# Mutating an antibody Fv against a DUF2789 domain-containing protein

An arginine on a helix is the most distinctive residue of this site on the target, a DUF2789 domain-containing protein. Both chains of the starting antibody reach it. All structures and binding changes here come from computation, and none is measured in the lab.

Target sequence: MDTSKHTFSTLFQQLGLAADSDSIEDFIVRYSPLPSEVALQDAPFWSDSQAQFLEEGLEDDSDWAEIIDELDARMRH

Starting Fv: VH: QVQLQESGAGLVKPSETLSLTCGVAGGSISGIADSWIRQPPGKGLEWIGEIYRKGVTYYNPSLKSRVTISVDTSKSQFSLKLSSVTAADTAVYYCARESADYEQYFLIEYWGQGTLVTVSS VL: DIQMTQSPSILSASVGDRVTITCRASQSTRNYKAWYQQKPGKAPTLVIYDTSSLQSGVPSRFSGTESGTEFTLTISSLQPDDFATYYCQQYYRLPLTFGQGTKLEIK

The two are predicted to dock like this:
């Protein structure tokens, strides 16, 4: 099993979003900053399945937790 | 078909709070986002802010310290409060609904008829 | 904030004319640009979204194009119903911002 870290590209692929670097930057720019009281998975722009994936990725021993935390940090500015 | 209608006092005294309500007819208030836009007489459009059904709000930085937008899903209504008004706040106020298509997030699809609010002593 | 600069402020034209209204964004808005039409005493209505896509029910004489940071609304053969004020808008990021408007008047 490959133990390589997940990237924004692999995360966005899992979310069913365009995963090239320009598209990822666009997404972050358009939807930033998230209000401090809103959890990333509760943001209004996710579908129900995207929100569930993010919630599960943060709450379990998921190998996605690190990259989801990084996205969260990027969207707080 | 979705229809939006503004209601509230058309005259507000300086330093007081402007308060408006938008009712939704023929549809649900539970769209992606609902917003307030204003237009001073004879002038252009200014986005005030928006609210999502979960209560998340975004405000125009130019107004953020004075504006509160809230939603009452049980009444199919959302509201605007703008505090400490001056004559510069005289405008036609529109409520609006943004697109439910996530590819067109933030696009304004539906507008209310607008209501004039005058700030005068 | 992304500033939207619209020109001209007033445009006089005759029925049958081809008219062009231009808007420039202070920074990239990608494809997230719209045009609204507003008649006196009424709310704006969406004409163009996604830079060049016609809203449902809008006549095909309306079109939108872009080049660089400028984008344009064109009416290929002006009709009496088209005399109104037009606003460009970006919806790339909040706050949403509009051009100052172009009043299209009968000559």
């Amino acid at each position: 099993m490959d133990t390589s870290k997940h990237t924004f590209s692999t995360l966005f692929q899992q979310l069913g979003l365009a995963a090239d670097s320009d598209s990822i930057e666009d997404f972050i720019v358009r939807y930033s900053p998230l209000p401090s009281e809103v959890a990333l998975q509760d943001a209004p722009f996710w579908s129900d399945s995207q929100a569930q994936f993010l919630e599960e990725g943060l709450e379990d021993d998921s190998d996605w937790a690190e990259i989801i935390d990084e996205l969260d940090a990027r969207m707080r500015h | 078909q979705v229809q939006l209608q503004e209601s509230g006092a058309g005259l507000v005294k300086p330093s007081e709070t402007l308060s408006l309500t938008c009712g939704v007819a023929g549809g649900s208030i539970s769209g992606i986002a609902d917003s307030w836009i204003r237009q001073p007489p004879g002038k252009g459009l200014e986005w005030i802010g928006e609210i999502y059904r979960k209560g998340v709000t975004y405000y125009n930085p130019s107004l953020k310290s004075r504006v509160t937008i809230s939603v009452d899903t049980s009444k199919s209504q959302f509201s605007l409060k703008l505090s400490s008004v001056t004559a510069a706040d005289t405008a036609v106020y529109y409520c609006a609904r943004e697109s439910a298509d996530y590819e067109q997030y933030f696009l304004i699809e539906y507008w209310g008829q607008g209501t004039l609010v005058t700030v005068s002593s | 904030d992304i500033q939207m600069t619209q020109s001209p402020s007033i445009l006089s034209a005759s029925v049958g004319d081809r008219v062009t209204i231009t808007c420039r964004a202070s920074q990239s808005t990608r494809n997230y640009k719209a045009w609204y039409q507003q008649k006196p005493g009424k709310a704006p209505t969406l004409v163009i979204y996604d830079t060049s896509s016609l809203q449902s029910g809008v006549p095909s004489r309306f079109s939108g194009t872009e080049s660089g940071t400028e984008f344009t609304l064109t009416i290929s053969s002006l009709q009496p119903d088209d005399f109104a004020t037009y606003y460009c808008q970006q919806y790339y990021r909040l706050p949403l911002t509009f051009g100052q408007g172009t009043k299209l008047e009968i000559k």

Numbering runs sequentially along each chain, not by an antibody scheme. Binder residues are marked heavy or light.

That arginine, target Arg30, forms hydrogen bonds with the backbones of heavy Tyr105, light Tyr91 and light Tyr92, and lies against light Tyr32. Nearby, light Arg30 makes a salt bridge with target Asp26. In CDR-H2, heavy Tyr52, Val56 and Tyr58 cover a nonpolar patch formed by target Pro35, Val38 and Pro44.

## Heavy phenylalanine 106 to tyrosine

As a variant of the starting design, heavy phenylalanine 106 to tyrosine is predicted to be a much stronger binder. The phenylalanine, in CDR-H3, rests against target Tyr31. Tyrosine keeps that contact, leans on target Arg30 as well, and hydrogen bonds to its backbone. The likely advantage is that the ring stays while a hydroxyl reaches a nearby polar partner. This mutant becomes the working design.

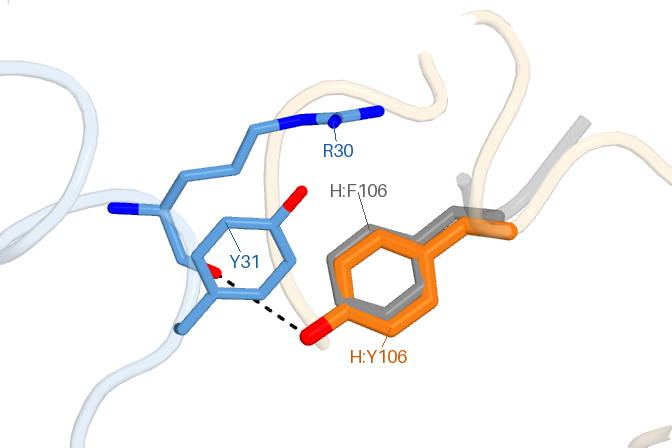
Heavy phenylalanine 106 (gray) to tyrosine (orange), with target Arg30 and Tyr31 in blue. Only one of the repeated predictions is pictured each time, with dashes for its possible hydrogen bonds; the text goes by what most predictions agree on, which may be fewer bonds.

## Heavy tyrosine 52 to phenylalanine and glutamate 103 to asparagine

The mutant with heavy Phe52 and Asn103 is one to drop, with weaker predicted binding. In CDR-H2, heavy Phe52 sits on target Pro44 as the tyrosine does, and heavy Val56 picks up target Pro35. Heavy position 103, in CDR-H3, has no lasting target contact with either side chain. These contacts don't explain the loss.

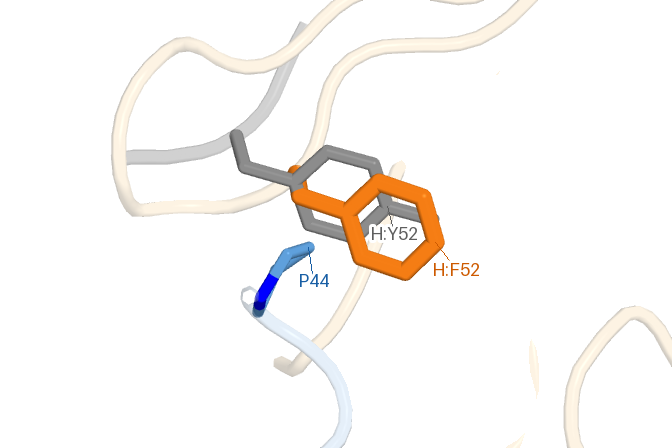
Heavy tyrosine 52 to phenylalanine, beside target Pro44.

## Heavy glycine 31 to asparagine and tyrosine 105 to methionine

Heavy Asn31 and Met105 together are expected to leave the Fv better able to bind. Heavy Met105, in CDR-H3, keeps the backbone hydrogen bond to target Arg30 and the packing against target Tyr31 and Phe45, but gives up the tyrosine's bond to the Phe45 backbone. A flexible, nonpolar methionine plausibly fits well among those rings. In CDR-H1, heavy Asn31 grazes target Pro44, where glycine has no stable contact.

Elsewhere, heavy Tyr102 reaches target Ser47 and light Arg93 bonds to the backbone of target Val29, while heavy Tyr106 loses its hydrogen bond. Neither mutation can be credited alone, and both join the working design.

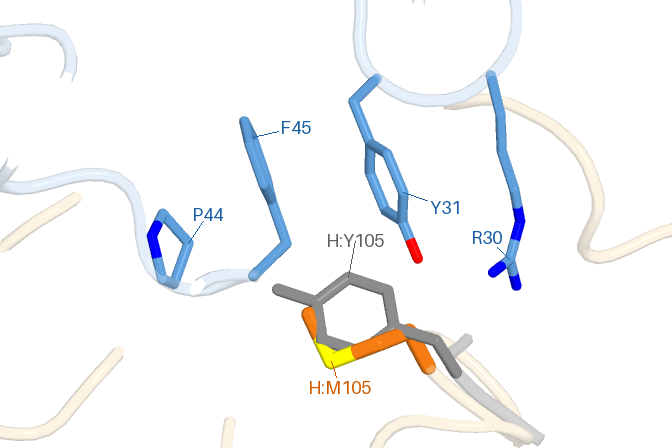
Heavy tyrosine 105 to methionine, with target Arg30, Tyr31, Pro44 and Phe45.

## Heavy alanine 100 to lysine and glutamate 103 to asparagine

Compared with the working design, the heavy Lys100 and Asn103 mutant is modelled as a much weaker binder. Heavy position 100 makes no regular target contact before or after, and heavy Asn103 only brushes target Arg30. Heavy Tyr102 gains a bond to the backbone of target Phe45 but stops packing against Trp46, and light Arg93 loses its packing with target Val29 and Arg30. Making CDR-H3 more positive may shift how the loops sit.

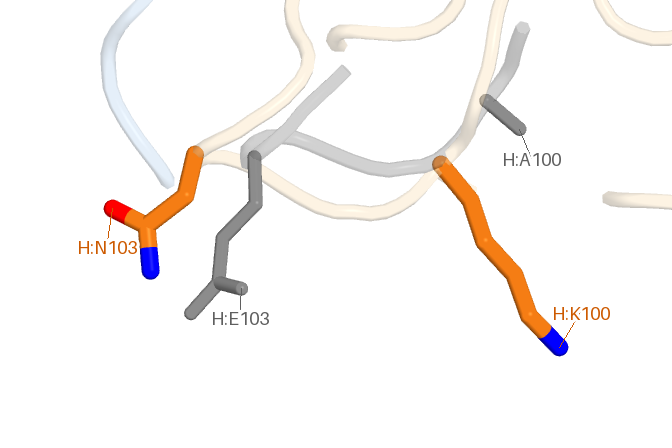
Heavy alanine 100 to lysine and glutamate 103 to asparagine, with no target residue near enough to draw.

## Heavy tyrosine 52 to phenylalanine and glutamine 104 to leucine

Heavy Phe52 with Leu104 is a mutant to discard, as predicted binding falls sharply. The ring still meets target Pro44, and neither side chain at heavy position 104 in CDR-H3 engages the target. Heavy Tyr102 leaves target Phe45 and Trp46 for Leu17. Heavy Val56 gains target Pro35 and heavy Tyr106 recovers its hydrogen bond, apparently without compensating.

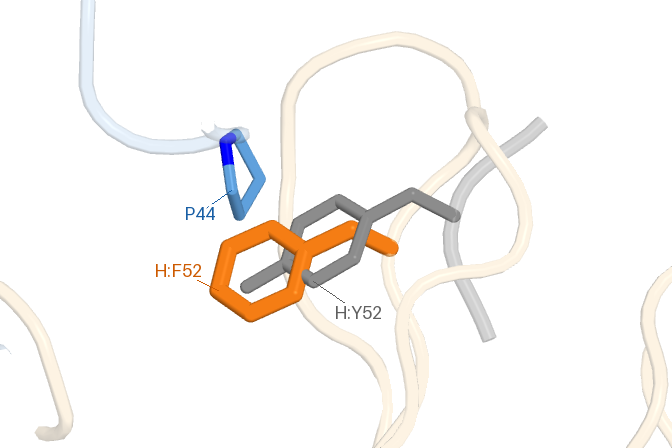
Heavy tyrosine 52 to phenylalanine, next to target Pro44.

## Heavy tyrosine 52 to phenylalanine

On its own, heavy Phe52 is expected to leave the Fv far less able to bind. Contact with target Pro44 survives, yet heavy Tyr102 loses target Trp46 and Ser47, even as heavy Tyr106 returns to target Arg30. Removing the hydroxyl is therefore enough to hurt the prediction. It has no modelled bond to the target, so my inference is that it helps position the binder's own loops.

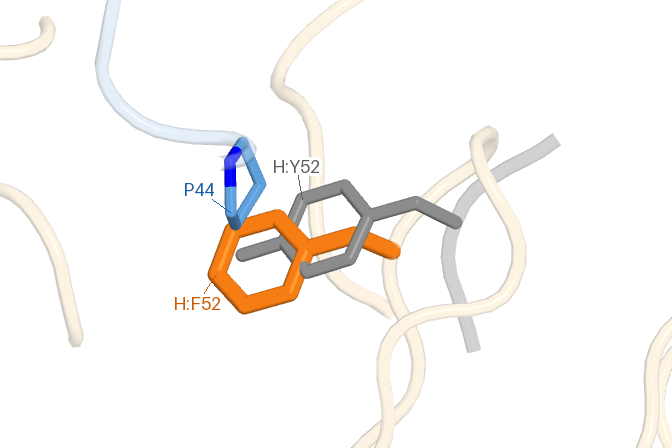
Target Pro44 alongside heavy tyrosine 52 to phenylalanine.

## Heavy tyrosine 52 to phenylalanine and alanine 100 to lysine

With heavy Phe52 and Lys100, the Fv is a weaker predicted binder than the working design. The phenylalanine stays on target Pro44, and the lysine, like the alanine, finds no lasting partner. The drop is milder than with heavy Phe52 alone, and the contacts explain neither the loss nor the difference.

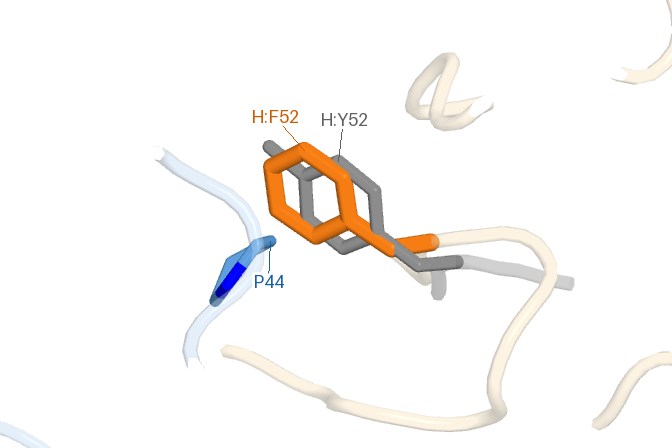
Heavy tyrosine 52 to phenylalanine, shown with target Pro44.

## Heavy tyrosine 52 to phenylalanine and glutamate 103 to asparagine, on the current working design

Heavy Phe52 with Asn103, now alongside heavy Asn31 and Met105, is set aside with far worse computed binding. Target Pro44 stays covered, and heavy position 103 still holds nothing on the target. Heavy Tyr106 regains its hydrogen bond, but light Arg93 loses its packing against target Arg30 and its bonds to the backbones of target Val29 and Ser32. The effect seems to spread to the light chain.

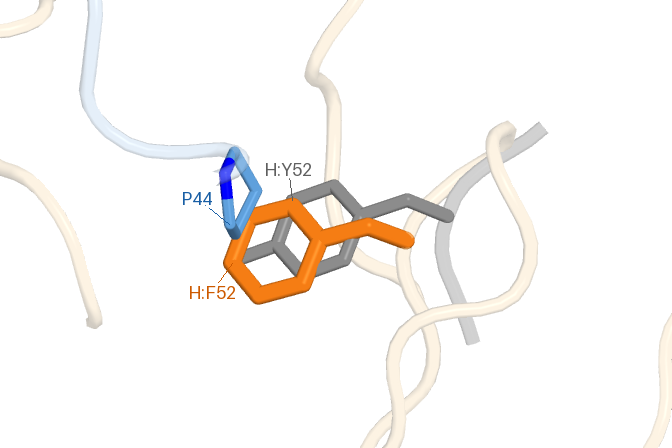
A close view of heavy tyrosine 52 to phenylalanine and target Pro44.

## Heavy glutamate 103 to asparagine

Heavy Asn103 alone is expected to leave the Fv about as able to bind as before. Neither side chain contacts the target consistently, which fits a neutral result, and the working design keeps glutamate. The earlier losses involving this mutation probably reflect its partners or the combinations.

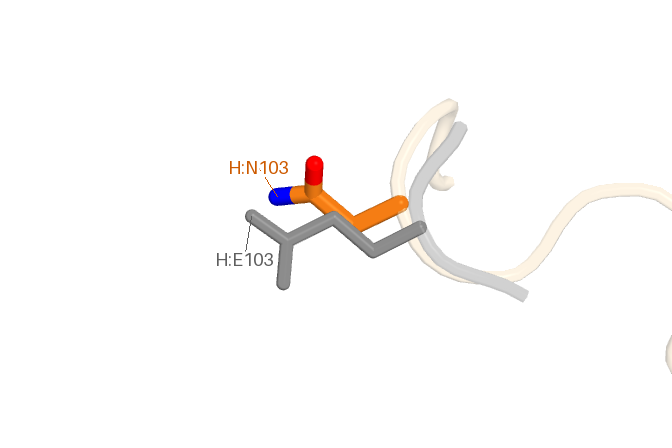
Heavy glutamate 103 to asparagine, with no target residue in drawing range.

## Heavy threonine 57 to alanine and light tyrosine 92 to arginine

The heavy Ala57 and light Arg92 mutant is predicted to be a much weaker binder. Light Tyr92, in CDR-L3, lies against target Val29 and Arg30 and bonds to the backbone of target Asp26. Arginine keeps the main-chain bond to target Arg30 but trades the rest for a salt bridge with Asp26.

In CDR-H2, heavy Ala57 loses the threonine's faint contact with target Pro35. Among other shifts, heavy Tyr102 leaves target Phae45 and Trp46. A salt bridge may be poor compensation for a well-seated ring, though the two mutations aren't separated here.

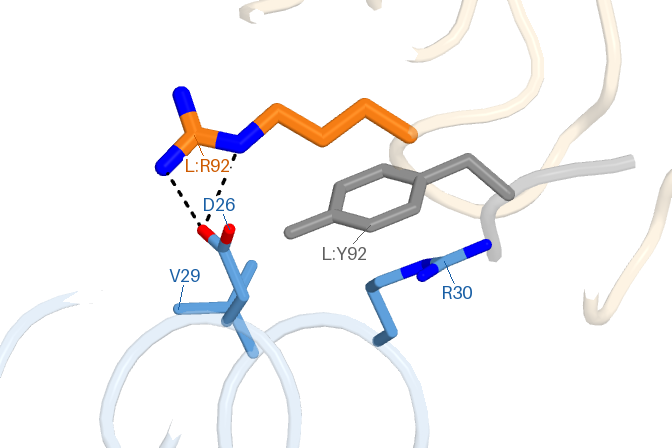
Light tyrosine 92 to arginine, with target Asp26, Val29 and Arg30.

## Heavy isoleucine 32 to aspartate

Heavy Asp32 is one to drop, with much poorer predicted binding. Neither residue at this CDR-H1 position has a stable target contact, and the only contact lost is heavy Tyr102 against target Ser47. That hardly explains so large a fall. Perhaps isoleucine supports the loop through nonpolar packing that a charged side chain cannot supply.

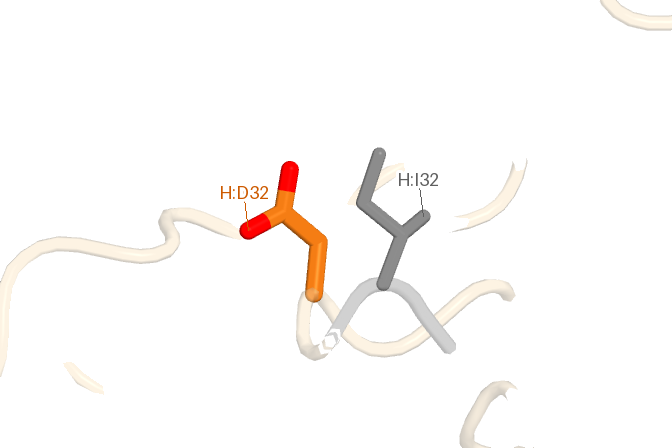
Heavy isoleucine 32 to aspartate, with no target residue close enough to show.

## Light arginine 93 to tyrosine

Light Tyr93 is expected to leave the Fv much less able to bind. The arginine, in CDR-L3, lies along target Val29 and Arg30 and hydrogen bonds to the backbones of target Val29 and Ser32. Tyrosine merely skims target Val29 and Arg30. Heavy Asn31 gains target Phe45 and Trp46, but heavy Tyr102 loses Trp46 and heavy Val56 loses target Val38. Arginine's reach and hydrogen bond donors probably suit the exposed carbonyls at the end of the target helix.

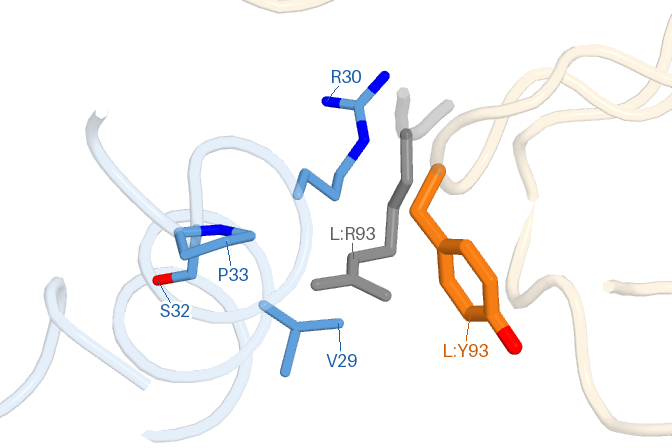
Light arginine 93 to tyrosine, with target Val29, Arg30, Ser32 and Pro33.

## Light leucine 96 to phenylalanine

As a variant of the working design, light Phe96 is computed to be a far weaker binder. The leucine, in CDR-L3, has no persistent target contact, and the mutant cannot be placed reliably enough to read its contacts. This position often faces the heavy chain, so a larger ring might disturb the pairing.

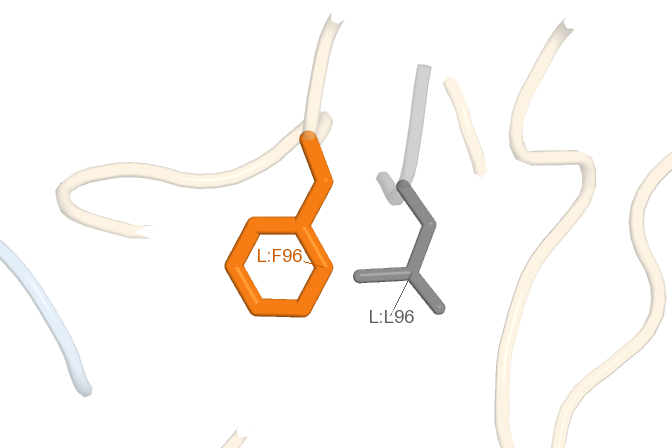
Light leucine 96 to phenylalanine, with no target residue near enough to appear.

## Heavy asparagine 31 to methionine and light arginine 93 to tryptophan

Heavy Met31 with light Trp93 is discarded, since predicted binding is far worse. The mutations replace an asparagine that grazes target Pro44 and the arginine that bonds to target Val29 and Ser32. The resulting complex is too uncertain to interpret. The outcome agrees with that for light Tyr93, but heavy Met31 may contribute.

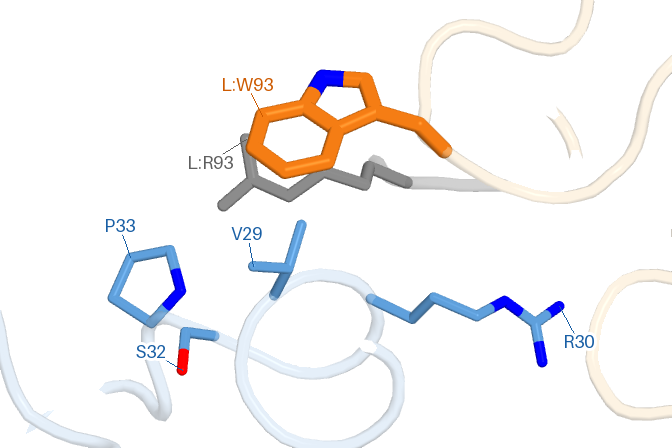
Light arginine 93 to tryptophan, with target Val29, Arg30, Ser32 and Pro33.

## Heavy tyrosine 52 to phenylalanine and light asparagine 31 to lysine

Heavy Phe52 and light Lys31 are expected to leave the Fv far less able to bind. The ring remains on target Pro44, and light position 31, in CDR-L1, has no settled contact either way. Heavy Tyr102 loses target Ser47 and its bond to Trp46 while gaining Leu17. Light Arg93 loses its bond to target Val29, though heavy Tyr106 regains its own to target Arg30. Heavy Phe52 could account for the fall alone, so the lysine's effect is unknown.

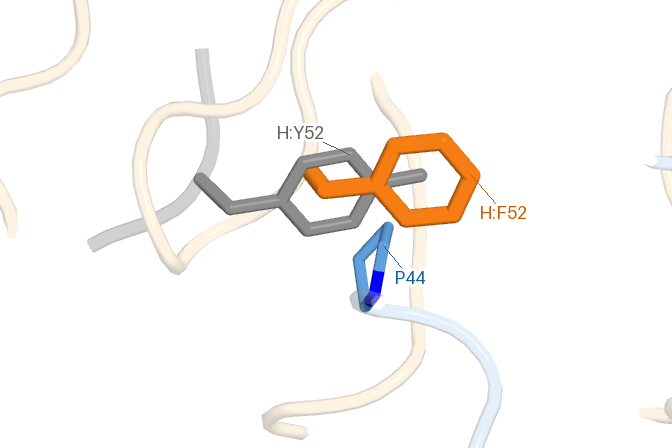
Heavy tyrosine 52 to phenylalanine, near target Pro44.

## The final design

The best design overall carries heavy glycine 31 to asparagine, tyrosine 105 to methionine and phenylalanine 106 to tyrosine. It is predicted to bind far better than the start, with moderate confidence in the modelled interface.

Final Fv: VH: QVQLQESGAGLVKPSETLSLTCGVAGGSISNIADSWIRQPPGKGLEWIGEIYRKGVTYYNPSLKSRVTISVDTSKSQFSLKLSSVTAADTAVYYCARESADYEQMYLIEYWGQGTLVTVSS VL: DIQMTQSPSILSASVGDRVTITCRASQSTRNYKAWYQQKPGKAPTLVIYDTSSLQSGVPSRFSGTESGTEFTLTISSLQPDDFATYYCQQYYRLPLTFGQGTKLEIK

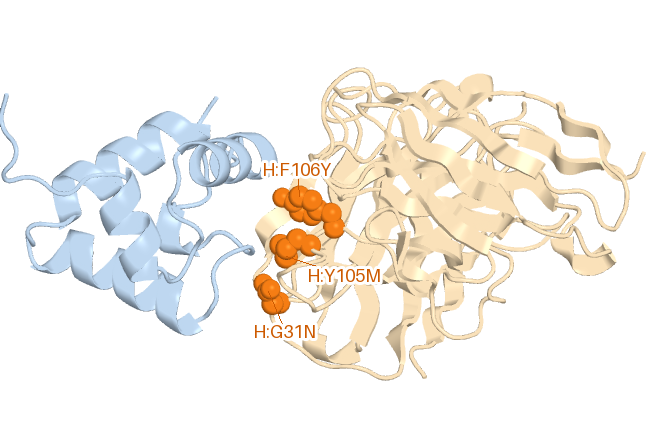
The whole final complex, with the target pale blue, the binder pale orange and the mutated side chains as orange spheres.

## What this target wants from a binder

The predictions favor surrounding target Arg30 with backbone hydrogen bonds from heavy position 105 and light positions 91 and 92. Along that helix, they favor a tyrosine ring at light 92 and arginine at light 93 to reach the target backbone. The salt bridge from light Arg30 to target Asp26 persists, but no mutant tests it.

Against target Tyr31, heavy Tyr106 is the one isolated gain, although its hydrogen bond is absent from the final model and may not be the reason. Nonpolar heavy Met105 is favored together with heavy Asn31. On the target's loops, heavy Tyr52, Val56 and Tyr58 cover the proline patch, and heavy Tyr102 lies along target Phe45, Trp46 and Ser47, contacts that erode in many of the poorer mutants.

The predictions argue against phenylalanine at heavy 52, aromatic rings at light 93, aspartate at heavy 32 and phenylalanine at light 96. The last two positions make no lasting target contact, so take as much care with the nonpolar residues behind the loops as with those at the interface.